# Fitting a nanobody to a DUF1491 domain-containing protein

The surface this nanobody covers on its target, a DUF1491 domain-containing protein, has two main parts. One is a helix bearing Arg87, Glu88, Ala90 and Phe91, followed by an acidic loop with Asp92 and Asp94. The other is the stretch from Pro52 to Gln55.

Target sequence: MRLKAGIWVSAYLRRCAVEGAYATLRRRGAEEAGAIFVVIDCLDGRQALFGPAPQSEISDDGIDRLWTRMHAEDWLDGLAVSTRLQREMAFDPDIWIVDVEDRAGRNFLDLAPGA

Starting nanobody: QVQLVESGGGSVQPGESLRLSCQASGRSISDFYMAWYRQAPGKQRELVARIRPNGYAKYGDSAWGRFTISRDNTRNTVYLQMTSLNVEDTAVYYCNGLVAPSEGSPDIEDYWGRGTQVTVSS

Folding the sequences together gives this model.
């Protein structure tokens, strides 16, 4: 059974704080099933956008939410990230957006294989 | 200029399975948000499943746990695998595709198929 999106987001914000990264909720989405997007900001002009990976059945290790980088580049500038998020919101107004500031660019996410 | 054609519908008994296909033509659907909707007589059309360009899927309440949406961008096709069908699943099933017309545009182009009938009866 998958955690509700709002509960997952709350837990993720606390995880980031424990690791010393500053995370904030930019946009509240649908509480149960809203797709979650995470922006990593390195505070030097580099950003990365992570979104939901293709769902597989529950993985062997029990992880049921995986993320993938939503762009081929390792890093984007803030305008490129903003443009992609505007498109995502236009297609699905129920999405969540979390911002994470971390100078080392850590994402604290369970990434899909090959991500 | 995009055409969506559903197939795979038919009559089945409760508990059986069906696989629906949606063949797209005219344009690659690799950047489309694809979905299946259904409409039973006298009811509003409802979302069954949606799949993003990258393959991430989201399910409506009625489909959860029983149906699987998938896409094959190289065949320009979207599928709906339906299992454990019951009488309440009787409906016309429609393929839907959404795409932005250009980078930065807030507008969304919206394409629909003609639908395929699924009938579940004992």
């Amino acid at each position: 059974m998958r955690l509700k999106a709002g509960i997952w987001v709350s837990a993720y914000l606390r995880r980031c704080a424990v690791e010393g990264a500053y995370a904030t909720l930019r946009r509240r989405g649908a509480e149960e099933a809203g797709a979650i997007f995470v922006v990593i900001d390195c505070l030097d002009g580099r950003q990365a956008l992570f979104g939901p990976a293709p769902q597989s059945e529950i993985s062997d290790d029990g992880i049921d939410r995986l993320w993938t980088r939503m762009h081929a580049e390792d890093w984007l500038d803030g305008l490129a990230v903003s443009t992609r998020l505007q498109r995502e919101m236009a297609f699905d107004p129920d999405i969540w957006i979390v911002d994470v500031e971390d100078r080392a660019g850590r994402n604290f996410l369970d990434l899909a294989p090959g991500a | 200029q995009v055409q969506l054609v559903e197939s795979g519908g038919g009559s089945v008994q409760p508990g059986e399975s069906l696989r629906l296909s949606c063949q797209a033509s005219g344009r690659s659907i690799s950047d489309f948000y694809m979905a299946w909707y259904r409409q039973a007589p006298g009811k509003q059309r409802e979302l069954v499943a949606r799949i993003r360009p990258n393959g991430y899927a989201k399910y409506g309440d009625s489909a959860w746990g029983r149906f699987t949406i998938s896409r094959d961008n190289t065949r320009n096709t979207v599928y709906l695998q339906m299992t454990s069908l019951n009488v309440e699943d009787t409906a016309v099933y429609y393929c839907n595709g959404l795409v932005a017309p250009s980078e930065g545009s807030p507008d969304i182009e919206d394409y629909w198929g003609r639908g395929t009938q699924v009938t579940v009866s004992s």

Numbering runs sequentially along each chain, without an antibody scheme. Every mutation is in the binder, and each mutant is compared with the reference, the best design so far, which stays in place until one beats it. All structures and affinity changes here are computed predictions, not measurements.

## CDR1, CDR2 and the contacts around target Phe91

The first mutant combines Tyr33Glu, Tyr56Phe and Pro106Thr. In CDR1, Tyr33 hydrogen-bonds to target Glu88 and rests against Phe91. In CDR2, Tyr56 lies against target Pro52 and Gln55, while Pro106 in CDR3 has no regular partner. Predicted affinity is lower, and the binder cannot be placed reliably. A glutamate facing target Glu88 may be repelled, though the other mutations could contribute.

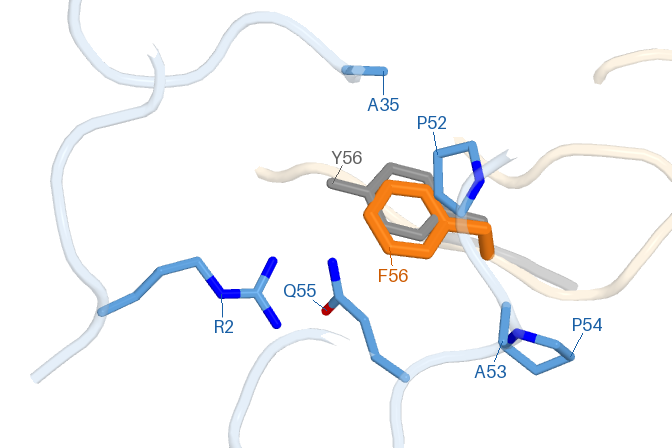
Tyr56Phe overlaid on the reference pose near target Pro52 and Gln55, with the old side chain gray, the new one orange and target residues blue. Only one of the repeated predictions is pictured each time, with dashes for its possible hydrogen bonds; the text follows the consensus of the predictions, so the two can differ.

Gly55Lys and Ala57Pro both alter CDR2, where Gly55 grazes target Pro54 and Gln55, and the Ala57 backbone hydrogen-bonds to Gln55. The pair lowers predicted affinity and leaves the binding geometry uncertain. Proline has no backbone NH to donate, and lysine tolerates fewer backbone shapes than glycine, so either might distort the loop.

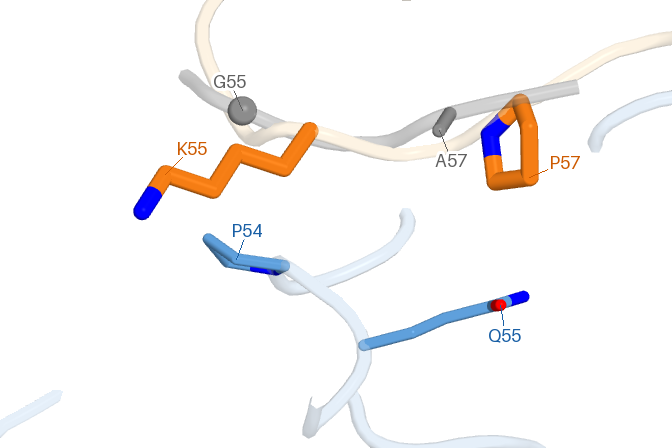
Gly55Lys and Ala57Pro beside target Pro54 and Gln55.

Next come Tyr33Lys, Tyr56Phe and Leu98Tyr. Tyr33 and CDR3's Leu98 both touch target Phe91, and Tyr56 covers target Pro52 and Gln55. This mutant has lower predicted affinity and no dependable pose. Lysine could in principle pair with target Glu88, but it offers Phe91 no ring, and a tyrosine at 98 may crowd the site.

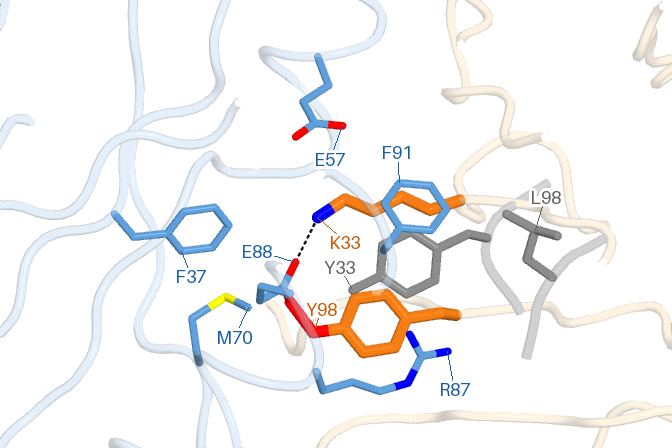
Tyr33Lys and Leu98Tyr near target Arg87, Glu88 and Phe91.

Ala57Tyr and Ile108Leu involve both parts of the surface: Ala57 makes its backbone bond to target Gln55, and Ile108 in CDR3 sits on target Ala90 and Phe91. Predicted affinity is much higher, and this becomes the reference.

Tyr57 keeps the backbone bond and also lies against target Gln55, while Leu108 extends its reach to target Arg87. That arginine gains backbone hydrogen bonds with binder Glu103 and Ser105, and binder Lys58 trades a salt bridge with target Asp94 for a bond to the backbone of target Ala33. The ring probably buries more surface, and leucine's different branching may seat CDR3 better, but their effects cannot be separated.

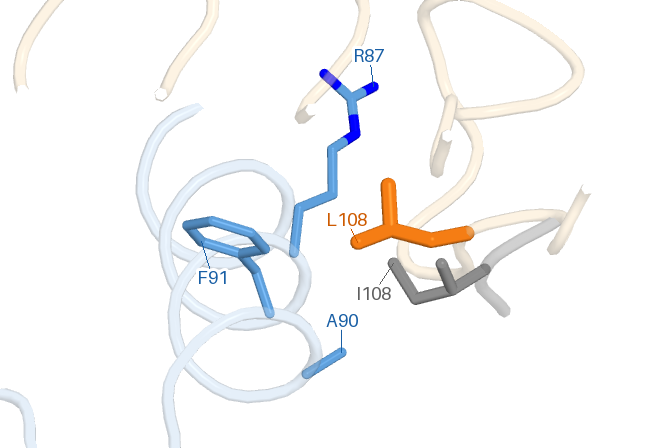
Ile108Leu by target Arg87, Ala90 and Phe91, with the old binder overlaid on the new pose.

## CDR3 along the target helix

Tyr57Arg and Ser105Leu replace the ring on target Gln55 and a serine whose backbone binds target Arg87. The result is a far lower predicted affinity. Arg57 hydrogen-bonds to Gln55 but loses the packing, and neither Leu105 nor Glu103 holds Arg87. Binder Lys58 returns to target Asp94. The added polar contacts seem a poor exchange for those lost.

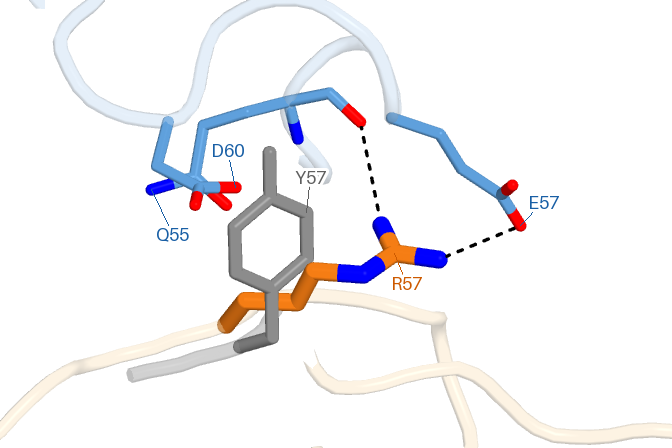
Tyr57Arg with target Gln55, Glu57 and Asp60.

Gly104Pro and Leu108Phe change a glycine that skims target Thr83 and Arg87, and the leucine on target Arg87, Ala90 and Phe91. Predicted affinity drops sharply. Phe108 touches the same partners and Pro104 brushes only Thr83, while the bonds from Glu103 to target Arg87 and from Lys58 to target Ala33 disappear. A stiffer loop or a bulkier ring could be straining the fit.

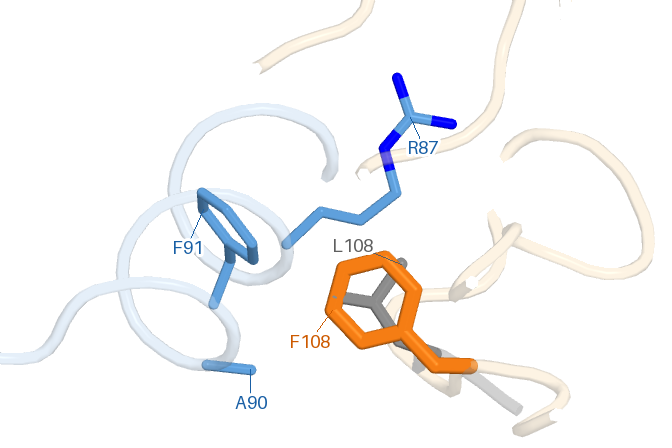
Leu108Phe against target Arg87, Ala90 and Phe91.

Met34Val, Leu98Ala and Glu103Asp arrive together. Met34 in CDR1 has no consistent contact, Leu98 touches target Phe91, and the Glu103 backbone binds target Arg87. Here predicted affinity is lower. Ala98 and Asp103 lose those contacts, and Val34 only just reaches Phe91. Binder Pro106 picks up target Thr83 as Leu108 slips off target Ala90. Position 34 usually points into a nanobody's core, so valine might shift the loops indirectly.

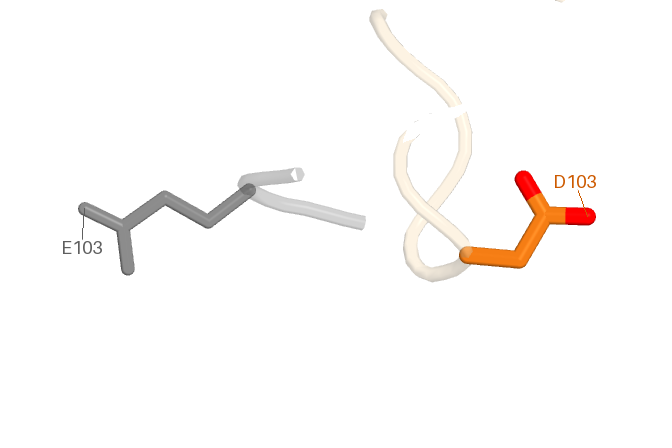
Glu103Asp, with the old binder overlaid on the new pose and no target residue near enough to draw.

Gly104Asp and Asp107Glu affect the glycine near target Thr83 and Arg87, and an aspartate with no regular partner. Predicted affinity is much lower. Neither new residue engages the target consistently, and the contacts do not explain so large a fall. Perhaps the loop needs glycine's flexibility.

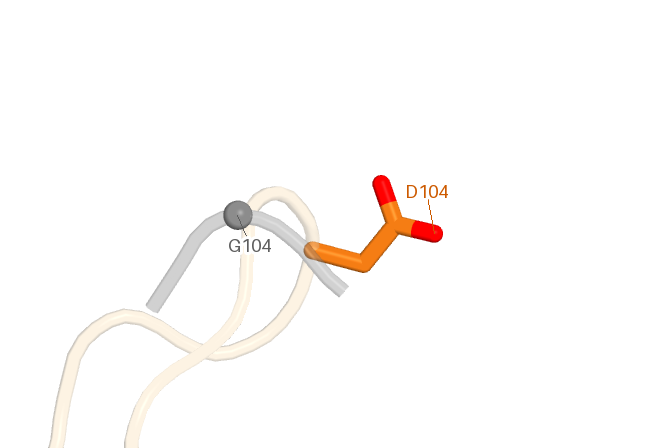
Gly104Asp, with the old binder overlaid on the new pose and no target residue within drawing range.

## Target Glu88 and the acidic loop

Tyr33Arg replaces the ring that meets target Glu88 and Phe91, and Ala100Gln enlarges a CDR3 residue nestled against target Arg87. Together they give far lower predicted affinity, with no trustworthy placement of the binder. A complementary charge may be no substitute for tyrosine's shape, or glutamine may not fit at 100.

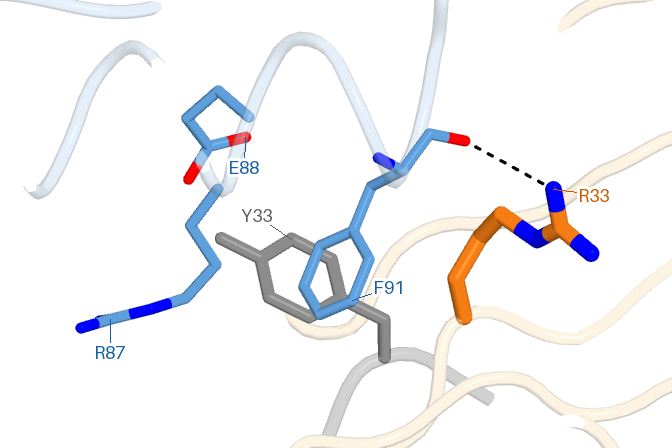
Tyr33Arg near target Arg87, Glu88 and Phe91.

Asp31Asn and Lys58Ser each remove a charge. Asp31 in CDR1 has no lasting contact, whereas Lys58 in CDR2 binds the backbone of target Ala33 and forms a salt bridge with target Asp92. Predicted affinity is higher, and both mutations join the reference. Neither new residue holds the target, but binder Tyr33 gains a hydrogen bond to target Arg84. Lysine's bonds may not have repaid the cost of immobilizing it and stripping its water, although Asn31 could also be responsible.

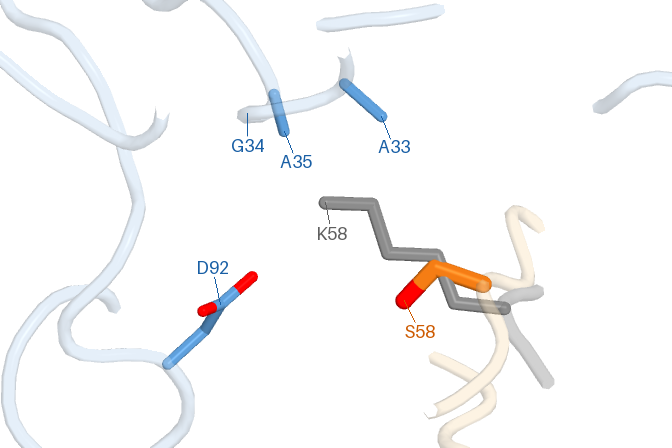
Lys58Ser near target Ala33, Gly34, Ala35 and Asp92.

## The loops facing target Arg87 and Gln55

Leu98Ala, Ala100Pro and Glu103Asp all fall in CDR3, where Leu98 meets target Phe91 and the other two meet target Arg87. Predicted affinity is essentially unchanged, so the reference stays. Pro100 still rests on Arg87, Ala98 and Asp103 lose their contacts, and binder Tyr33 lets go of target Arg84. A new backbone bond from Gly104 to target Arg87 may offset these losses.

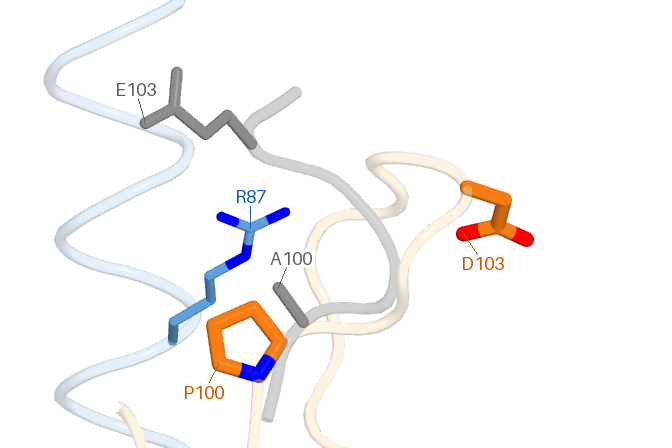
Ala100Pro and Glu103Asp with target Arg87.

Another mutant carries Tyr56Lys, Tyr57Ala and Pro106Trp. Tyr56 spans target Ala35, Pro52, Pro54 and Gln55, Tyr57 lies on Gln55, and Pro106 touches target Gln86. Predicted affinity falls a long way, and the pose becomes uncertain. Removing both CDR2 rings plausibly strips out much of the packing, and tryptophan may be too large beside the helix.

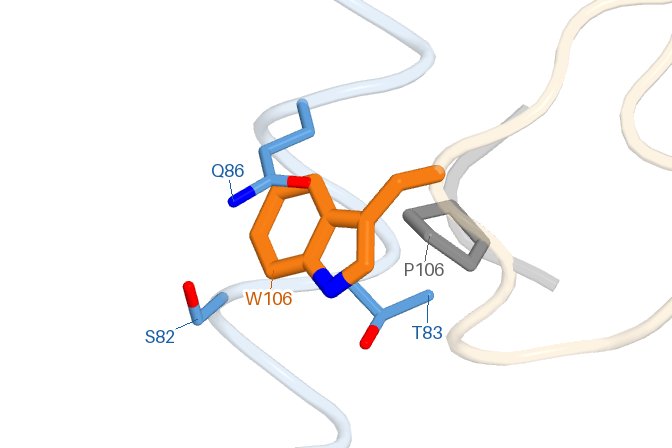
Pro106Trp overlaid on the reference pose near target Ser82, Thr83 and Gln86.

Ala100Pro is now paired with Asp107Glu, changing the alanine on target Arg87 and an aspartate without a stable contact. This combination is much lower in predicted affinity. Pro100 stays on Arg87, but the binder shifts: Glu103 and Ser105 lose their backbone bonds to that arginine, and Tyr33 loses target Arg84. Since proline was tolerated alongside Ala98 and Asp103, either Glu107 or the different loop context may be at fault.

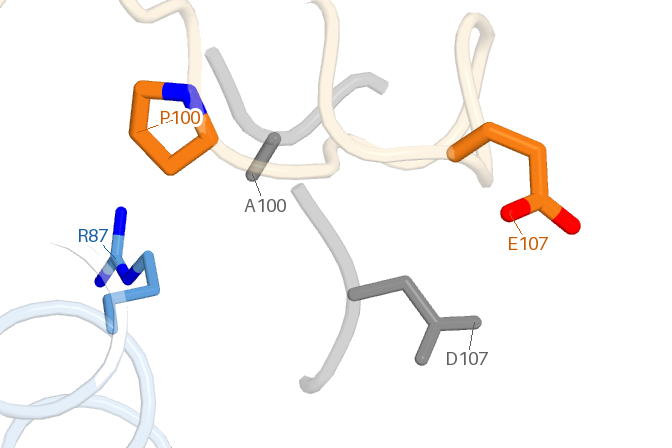
Ala100Pro and Asp107Glu around target Arg87.

With Ala100Pro and Gly104Asp, the same alanine changes along with the glycine that grazes target Thr83. Predicted affinity is again far lower. Pro100 keeps its contact with target Arg87, but the same hydrogen bonds from Tyr33, Glu103 and Ser105 vanish. Aspartate may block the loop shape that let Gly104 bind the arginine when proline was tolerated.

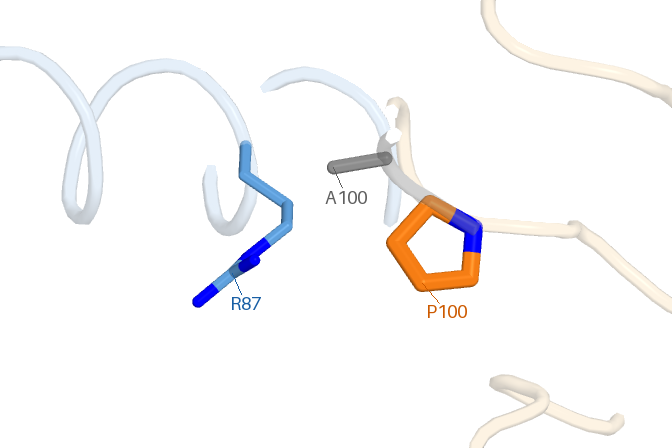
Ala100Pro next to target Arg87.

Tyr33Gly removes the side chain that engages target Arg84, Glu88 and Phe91, while Tyr56Phe takes the hydroxyl off the ring covering target Ala35, Pro52, Pro54 and Gln55. A much lower predicted affinity follows. Gly33 scarcely reaches Phe91, Phe56 loses Pro54, and binder Glu103 and Ser105 release target Arg87. The gap at 33 is the likelier cause, though Tyr56Phe is never tested alone.

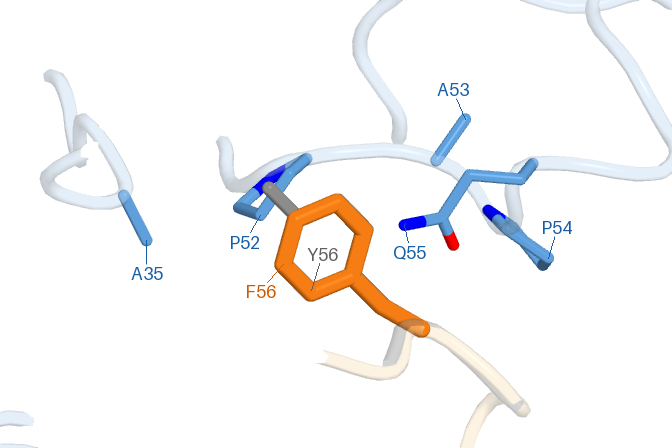
Tyr56Phe among target Ala35, Pro52, Pro54 and Gln55.

Leu98Ala and Glu103Asp return, this time with Asp110Glu. Leu98 touches target Phe91, the Glu103 backbone binds target Arg87, and Asp110, late in CDR3, has no regular partner. Predicted affinity is higher, making this the reference. None of the new residues holds the target steadily, but Gly104 gains a backbone bond to Arg87. The smaller side chains may let CDR3 settle differently. However, the same pair also appeared in a losing and a neutral mutant, so context seems to matter, and the contacts do not reveal what Glu110 contributes.

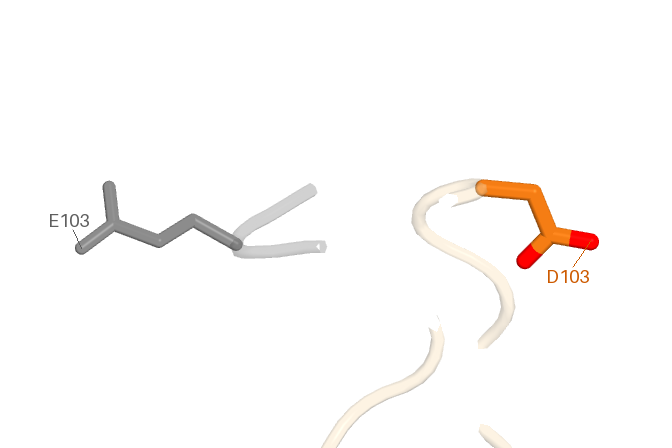
Glu103Asp, with the old binder overlaid on the new pose and no target residue close enough to show.

## The whole interface

That last mutant is the best overall, with far higher predicted affinity than the start and a confidently modelled interface. It carries Asp31Asn, Ala57Tyr, Lys58Ser, Leu98Ala, Glu103Asp, Ile108Leu and Asp110Glu.

Final nanobody: QVQLVESGGGSVQPGESLRLSCQASGRSISNFYMAWYRQAPGKQRELVARIRPNGYYSYGDSAWGRFTISRDNTRNTVYLQMTSLNVEDTAVYYCNGAVAPSDGSPDLEEYWGRGTQVTVSS

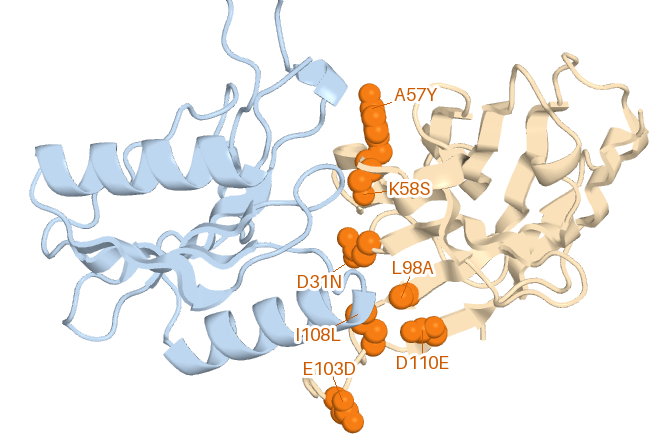
The final complex, with the target pale blue, the binder pale orange and side chains that differ from the start as orange spheres.

The predictions favor a tyrosine at binder position 33, offering a ring to target Phe91 and hydrogen bonds to Arg84 and Glu88. Binder Arg50 and Arg52, never varied, supply salt bridges to the target's Glu88, Asp92 and Asp94 cluster. Tyrosines at 56 and 57 suit the target stretch from Pro52 to Gln55, helped by a hydrogen bond from binder Asn54.

Along the helix, the favored binder has leucine at 108, a compact residue at 100, proline at 106 and glycine at 104, with the backbones of 104, 105 and 107 holding target Arg87. Because mutations came in groups, the warnings are tentative: the predictions disfavor charge or glycine at 33, loss of the CDR2 rings, replacement of Gly104, and larger side chains from 105 to 108.